# Redesigning a nanobody against a putative quinol monooxygenase

The starting design was a nanobody (VHH) whose three CDR loops lay across helices, strands and a loop of a putative quinol monooxygenase from Hyphomicrobiales. The binding verdicts here were computed from predicted structures, and nothing was measured.

Target sequence: MSTVSPADGQAFVVIAQFQVKPGSLDAFLDAARDDAMHSLVDEPGCRQFDIIRPAGMDDTVIFYEVYDRREDFDAHLETPHLARFRKAFPALILEERPVLFSVRHYPLQRRMHT

Starting design: QVQLQESGGGLVQAGGSLRLSCAASGNTYAIYSTGWYRQAPGKEREFVAAIYFFGSIKYADSVKGRFTISRDNAKNTVYLQMNSLKPEDTAVYYCASLSNGYWGQGTQVTVSS

Here is the predicted structure of the unmutated complex.
């Protein structure tokens, strides 16, 4: 199985899914919003950071994150806002699914900011 | 191309300790959701422990309290510290990237009574 490596014009996509402890959803969403907001504001390579609550799935939260390049996600890993989320995380979570590291196959739109 | 390489297996007396390592090359994300599994002769592969990207940890009931999983992101390595080993822990131990489905070649652990 090959490594995920975006082709020219493809964004790098990260999908995370969590089952939050009962009663901790508001605290989890606050911590997640801090990570998402600073990612969007402070990281030039972060295109999108959605915090998604699937219908009909109690206390499930999904992150859908889009980066210009794989290296931009590597930079995200060293940020203080991710460090704050990781510190808050253990008290709030029942389960974590394996993170999916992906490419966005479509659309191929590039340089939305050029 | 991602490769996972286990090391640290060997022969140890019951009650002893070993530390297994699972080192990733080629893709720095491979260790971010890593599981340890084991397979004894004539038995199916069974779950041992896992560590996930954000730091959640799971253990099989049979190893809880005796085994500890950990990760060193700078070294792209996941560890399994195995204490209070029993003959029943004898198996080939495999690491796997849970995000990507890659498996290592396995390392033999043999616990003598």
């Amino acid at each position: 199985m090959s490594t995920v490596s975006p082709a020219d014009g493809q964004a790098f996509v990260v999908i995370a899914q969590f089952q939050v402890k009962p009663g901790s959803l508001d605290a989890f969403l606050d911590a997640a919003r801090d990570d998402a907001m600073h990612s969007l504001v402070d990281e030039p390579g972060c295109r999108q950071f959605d915090i998604i609550r699937p219908a009909g799935m109690d206390d499930t939260v999904i992150f859908y994150e889009v980066y210009d390049r794989r290296e931009d996600f590597d930079a995200h890993l060293e940020t203080p806002h991710l460090a704050r989320f990781r510190k808050a995380f253990p008290a709030l979570i029942l389960e974590e699914r394996p993170v999916l590291f992906s490419v966005r196959h479509y659309p191929l739109q590039r340089r939305m900011h050029t | 191309q991602v490769q996972l390489q286990e090391s640290g297996g060997g022969l140890v007396q019951a009650g002893g300790s070993l530390r297994l390592s699972c080192a990733a090359s080629g893709n720095t994300y491979a260790i971010y959701s890593t599981g340890w599994y084991r397979q004894a002769p004539g038995k199916e592969r069974e779950f041992v422990a896992a560590i996930y990207f954000f730091g959640s940890i799971k253990y099989a009931d049979s190893v809880k309290g005796r085994f500890t999983i950990s990760r060193d992101n700078a070294k792209n390595t996941v560890y399994l510290q195995m204490n209070s080993l029993k003959p029943e822990d004898t198996a080939v131990y495999y690491c796997a990237s849970l995000s990507n489905g890659y498996w290592g070649q396995g390392t033999q652990v043999t616990v003598s009574s």

Numbering is sequential along each chain and follows no antibody scheme. In CDR1, binder Tyr29 nestled among target Phe12, Arg70, Phe73, Asp74 and Phe101. In CDR2, binder Phe53 and Phe54 met largely hydrophobic surfaces, while the loop's backbone hydrogen-bonded to target Glu96. CDR3 reached target Pro98, Val99, Phe101 and the N-terminus.

Each variant was made from the best design so far, called the reference, and compared with it.

## Variant 1

N27D/N100M outperformed the starting design in silico and became the reference. Binder Asn27 had hydrogen-bonded to target Arg70, and the negatively charged Asp27 turned this into a salt bridge. In CDR3, Asn100 had lacked a stable partner, and Met100 only grazed target Thr3 and Val4. The charge pair is the likelier explanation, though the replacements were not tested apart.

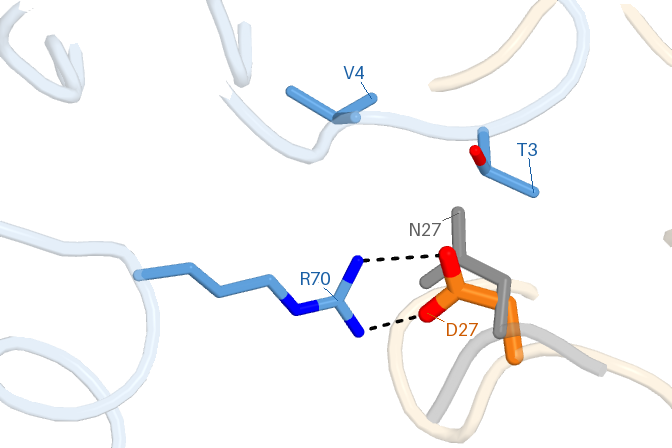
N27D with target Thr3, Val4 and Arg70; in close-ups the old side chain is gray, the new one orange and the target's residues blue. These views use one predicted model apiece and draw its polar contacts as dashes; the text goes by what most predictions agree on, which may be fewer bonds.

## Variant 2

Y29D/F53G/F54Y was predicted to bind far more weakly. The binder could not be placed reliably, so its new contacts are unknown. It lost the Tyr29 ring beside target Phe12 and Phe73, and the Phe53 ring beside target Leu77 and Val99, probably sacrificing much hydrophobic contact.

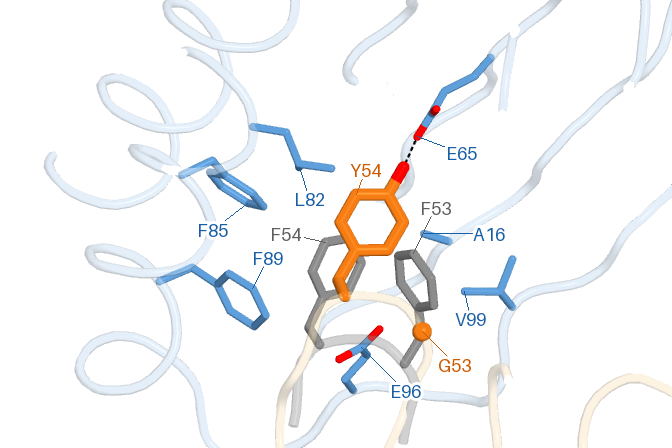
F54Y and F53G with target Phe85, Phe89, Glu96 and Val99.

## Variant 3

D27N/Y29S/F54Y underperformed badly in silico, also without a dependable binding orientation. Asparagine cannot form the salt bridge to target Arg70, and serine is too small to fill the space of binder Tyr29. Tyr54 added a hydroxyl that may suit the pocket of target Phe18, Phe85 and Phe89 poorly.

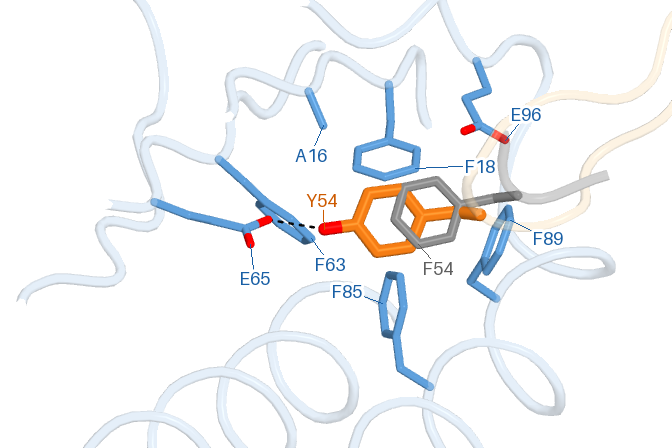
F54Y with target Phe18, Phe63, Phe85 and Phe89.

## Variant 4

With F54V/S56R, predicted binding was much weaker, and no trustworthy pose emerged. Valine may be too short for the aromatic pocket that binder Phe54 had filled. Arginine could in principle pair with target Glu96, but is much bulkier than the serine that had hydrogen-bonded there.

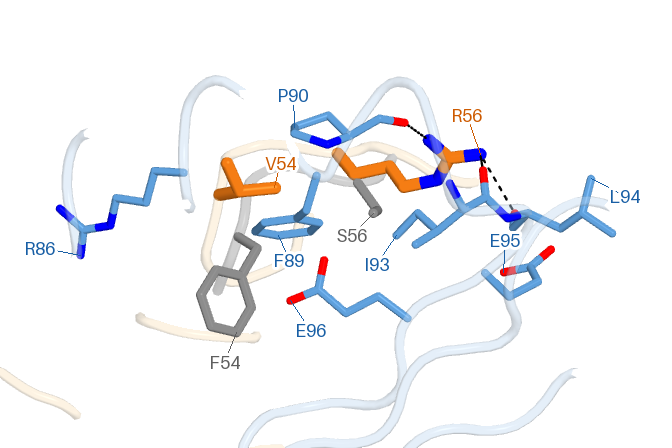
F54V and S56R with target Arg86, Phe89, Glu95 and Glu96.

## Variant 5

Y29F/F53M underperformed the reference in silico. Binder Phe29 kept the tyrosine's neighbors but, lacking a hydroxyl, lost the hydrogen bond to target Asp74. Met53 touched target Phe73 and Val99 while giving up Leu77 and Arg86. The salt bridge from binder Lys58 to target Glu95 also disappeared, so several losses may have contributed.

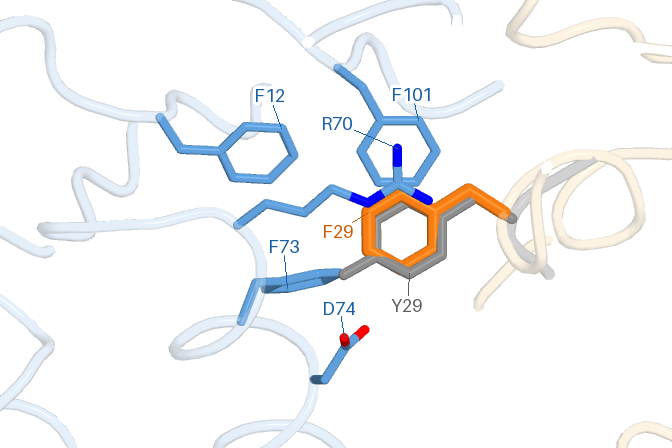
Y29F with target Phe12, Arg70, Phe73, Asp74 and Phe101.

## Variant 6

Predicted binding weakened sharply with D27F/Y29N/S56Y. Binder Phe27 traded the salt bridge for contact with target Thr3, and Asn29 held none of the tyrosine's contacts. In CDR2, Tyr56 spread over target Phe89, Leu94, Glu95 and Glu96, and binder Phe54 gained neighbors, but this apparently could not offset the losses in CDR1.

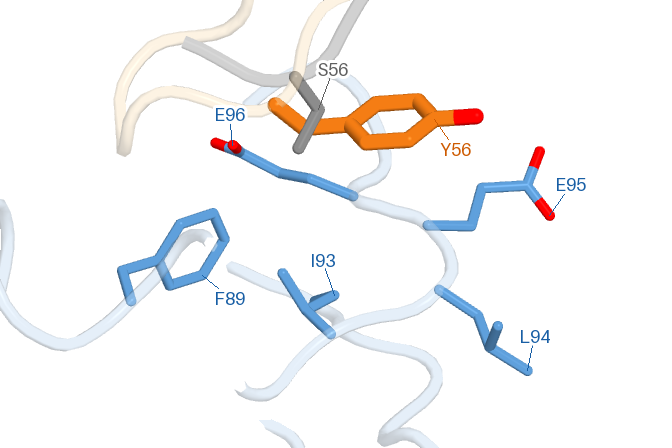
S56Y with target Phe89, Leu94, Glu95 and Glu96.

## Variant 7

S33R/F53S/L98G underperformed by a wide margin in silico. Binder Arg33 hydrogen-bonded to the backbone of target Glu96, but Ser53 retained only target Val99, and Gly98 lost target Pro98. The nanobody shifted, breaking its Asp27 salt bridge and the bond from its Tyr29 to target Asp74. The larger hydrophobic side chains may have helped hold it in register.

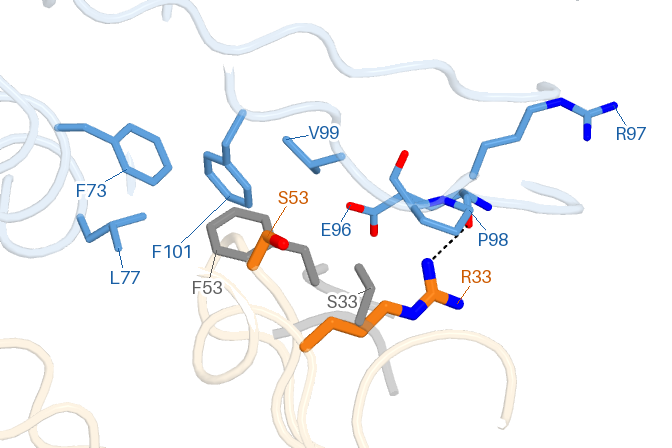
F53S and S33R with target Leu77, Glu96, Pro98 and Val99.

## Variant 8

F54I/G55L was predicted to bind much more weakly. Binder Ile54 still occupied the aromatic pocket, while Leu55, like the glycine before it, only brushed target Glu96. However, binder Phe53 lost its hold on target Arg86, and binder Ser56 lost its backbone bond to Glu96. Adding a β-branched residue or removing a flexible glycine may have distorted the loop.

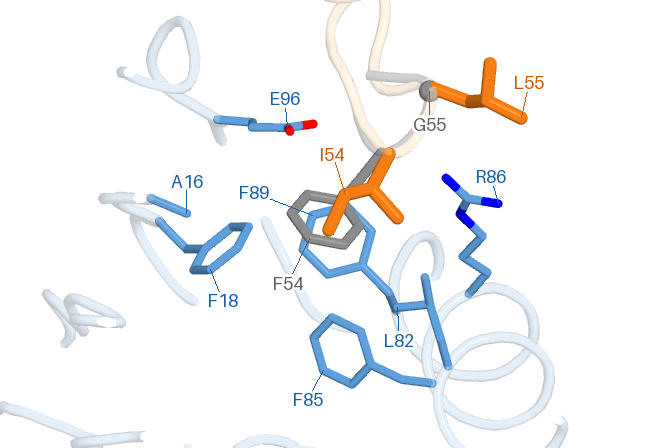
F54I and G55L with target Phe18, Phe85, Phe89 and Glu96.

## Variant 9

Y52Q/F54M/S56A was predicted to bind more tightly and became the reference, with N27D/N100M retained. Binder Met54 kept the pocket contacts and added target Leu82 and Arg86, perhaps because a flexible chain adapts well to the cavity. Gln52 stayed against target Glu96 and Pro98 but left Arg97. Ala56 gave up the serine's side-chain hydrogen bond to target Glu96 while keeping the backbone bond. No single replacement can be credited.

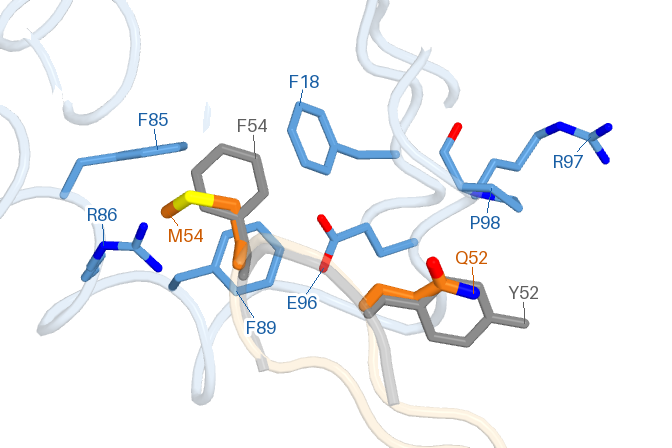
F54M and Y52Q with target Phe18, Arg86, Phe89, Glu96 and Pro98.

## Variant 10

D27N/M54F greatly underperformed the new reference in silico. Binder Asn27 made no lasting contact where aspartate had paired with target Arg70. Phe54 remained in the pocket, losing target Arg86 but reaching Phe63 and Val99. With the pocket still filled, the missing salt bridge seems the likelier cause.

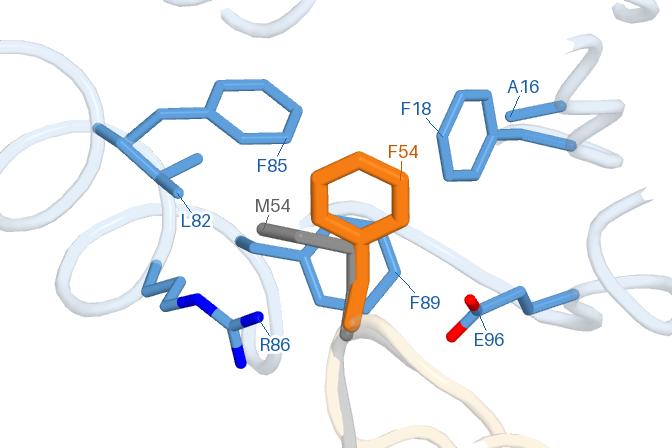
M54F with target Phe18, Leu82, Phe85 and Phe89.

## Variant 11

G26L/M100Y left predicted binding essentially unchanged and was not carried forward. Binder position 26 had no stable target partner before or after. Tyr100 rested against target Phe101, which methionine had only skimmed, while binder Ser99 lost its packing with target Val99. These small changes may have balanced out.

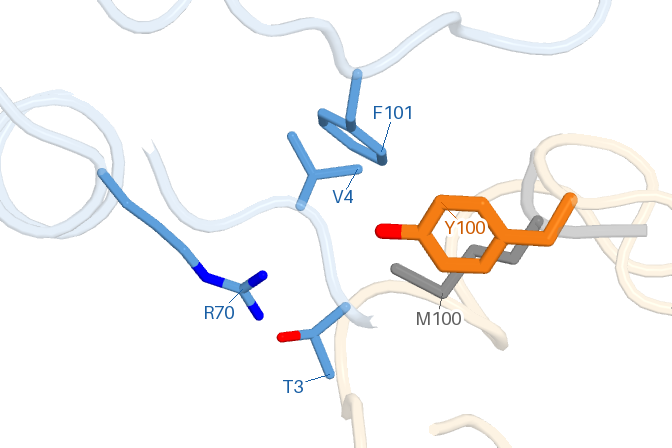
M100Y with target Thr3, Val4, Arg70 and Phe101.

## Variant 12

Far weaker binding was predicted for Y29S/S33D/M54F, and the complex could not be modelled with confidence. Serine removed the ring and long reach of binder Tyr29, as in variant 3. Asp33 introduced a charge where serine had met target Pro98 and Val99. The loss of tyrosine is a plausible cause, but was not isolated.

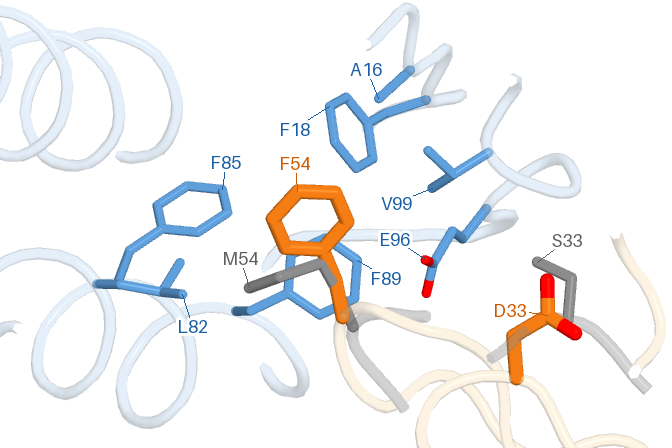
M54F and S33D with target Phe18, Phe85, Glu96 and Val99.

## Variant 13

G26R/S99T underperformed in silico. Binder Arg26, like glycine, found no steady partner. Thr99 reproduced the serine's hydrogen bond to the backbone of target Val99 and its packing with Val99 and Phe101. The contacts do not explain the decline.

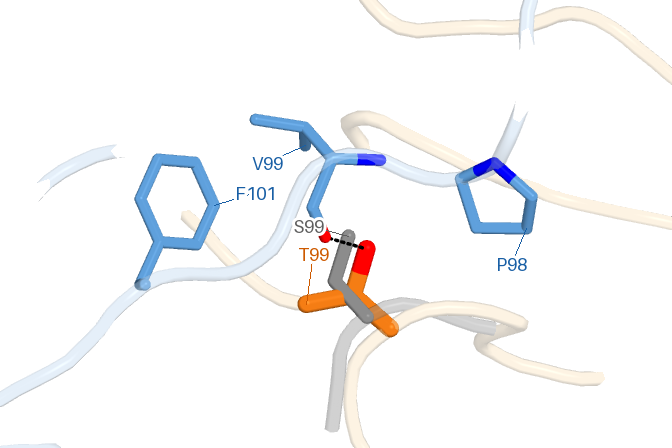
S99T with target Pro98, Val99 and Phe101.

## Variant 14

S33D/Q52Y/M54F roughly matched the reference in silico and was not adopted. Binder Asp33 kept the serine's contacts but sat near the like-charged target Glu96. Tyr52 regained target Arg97 and Phe54 filled the pocket, while binder Tyr29 and Ser99 lost hydrogen bonds to the target backbone. Phenylalanine thus appeared workable at position 54, at least in this combination.

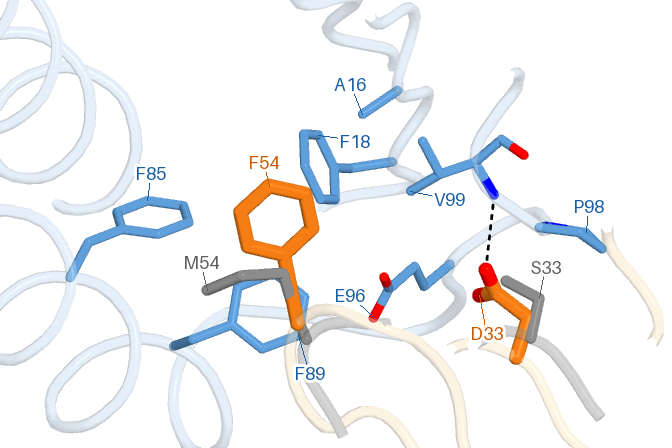
M54F and S33D with target Phe18, Phe89, Glu96 and Pro98.

## Variant 15

Y29Q/Y32F was predicted to bind far more weakly. Binder Gln29 still hydrogen-bonded to target Asp74, but lost contact with Phe12 and the bond to the Arg70 backbone. Binder Phe32 lay against target Leu77 and Phe101, as tyrosine had. This suggests that a polar group at position 29 cannot stand in for the large ring.

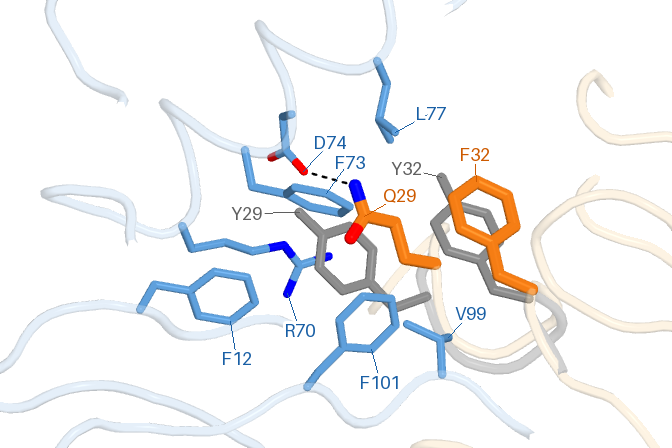
Y29Q and Y32F with target Phe12, Asp74, Leu77 and Phe101.

## Variant 16

Predicted binding was weaker with D27E/F53L/Y102W. Binder Glu27 kept the salt bridge, Leu53 kept the phenylalanine's partners, and Trp102 lost only a marginal contact with target Thr3. Yet binder Tyr29 lost target Phe73 and its hydrogen bonds to Arg70 and Asp74. Even conservative replacements may therefore disturb how CDR1 sits.

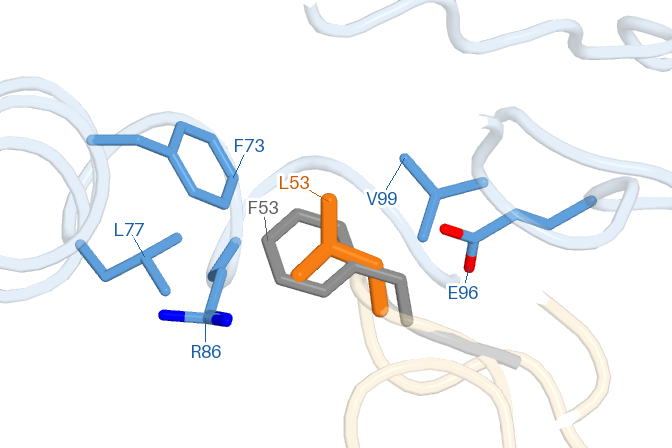
F53L with target Phe73, Leu77, Arg86, Glu96 and Val99.

## Variant 17

Y29F/S33T/F53L underperformed the reference in silico. Binder Phe29 preserved the ring's packing without the hydrogen bonds to target Arg70 and Asp74. Thr33 made only faint contact with target Pro98 and Val99, losing the serine's hydrogen bond, and Leu53 no longer reached target Phe73 or Leu77. Any of these losses could have contributed.

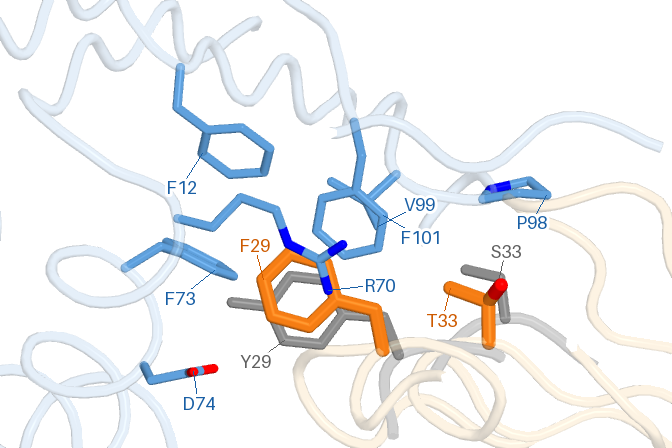
Y29F and S33T with target Arg70, Asp74, Pro98 and Val99.

## Variant 18

For D27S/Y29H, the prediction was much weaker binding. Binder Ser27 scarcely reached target Arg70 and could not pair with its charge. His29 hydrogen-bonded to target Arg70 and Asp74, but its smaller, more polar ring missed Phe12. Those bonds apparently could not make up for the lost salt bridge and packing.

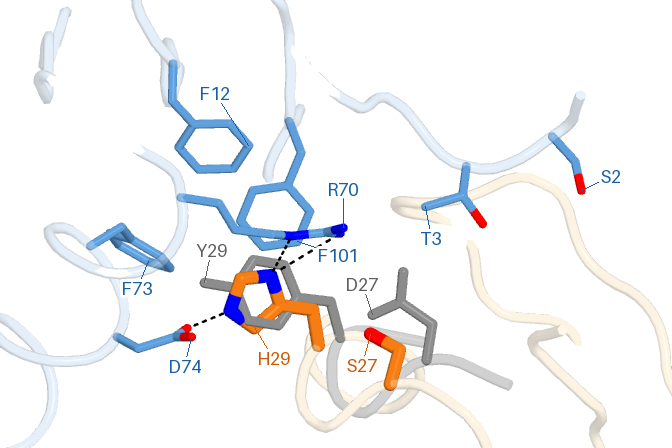
Y29H and D27S with target Phe12, Arg70, Phe73 and Asp74.

## Variant 19

D27N/F53L underperformed heavily in silico. Binder Asn27 reduced the salt bridge with target Arg70 to a glancing contact, and Leu53 kept its backbone bonds but lost target Leu77. Binder Met54 and Ser99 also lost target Arg86 and Phe101, respectively. The other F53L variants kept an acid at position 27 and fell less far, which again suggests that the charge mattered.

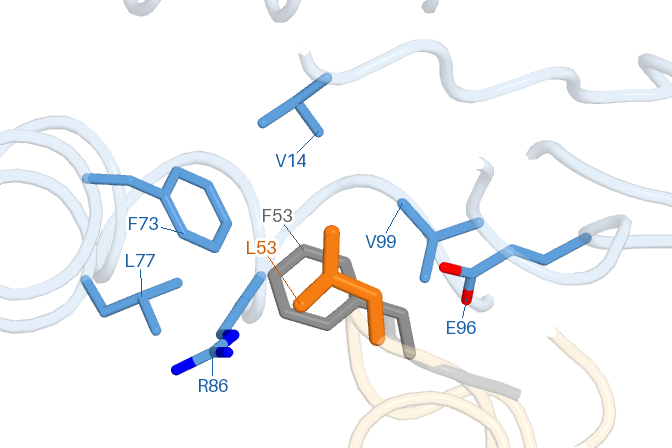
F53L with target Val14, Phe73, Leu77 and Val99.

## The final design

The best design was variant 9, carrying N27D/Y52Q/F54M/S56A/N100M. It was predicted to bind far more tightly than the start, with moderate confidence in the modelled interface.

Final sequence: QVQLQESGGGLVQAGGSLRLSCAASGDTYAIYSTGWYRQAPGKEREFVAAIQFMGAIKYADSVKGRFTISRDNAKNTVYLQMNSLKPEDTAVYYCASLSMGYWGQGTQVTVSS

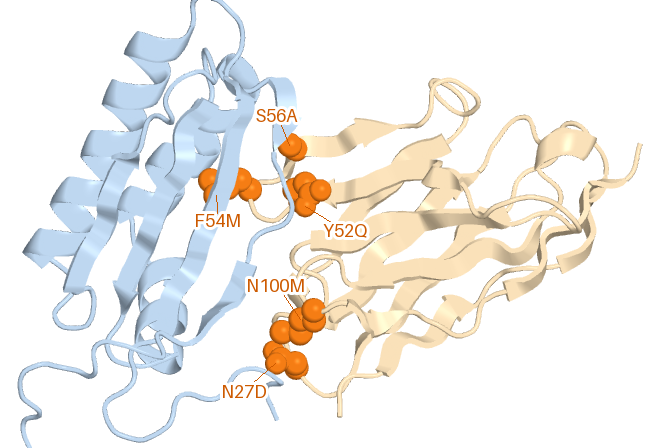
The whole final complex, with the target pale blue, the binder pale orange and side chains that differ from the start as orange spheres.

## What this target wants from a binder

The predictions favor a CDR1 with Asp27 opposite target Arg70, and Tyr29 supplying both a large ring for target Phe12, Phe73 and Phe101 and a hydroxyl for Asp74. Every variant that gave up the acid at position 27 fell far behind. Phenylalanine at position 29 accompanied milder losses than smaller or more polar residues did.

In CDR2, they favor Phe53 against target Phe73, Leu77 and Val99, and methionine or phenylalanine at position 54 in the pocket of target Phe18, Phe85 and Phe89. Binder Gly55 and Ala56 suit a loop whose backbone binds target Glu96. Binder Ser33, Leu98 and Ser99 complete the interface along target Pro98 and Val99, with binder Tyr32 covering target Leu77 and Phe101.

The predictions argue against shrinking the rings at positions 29 and 53, neutralizing position 27, or placing valine, isoleucine or tyrosine at position 54. Because every variant combined replacements, these preferences for individual positions remain inferences.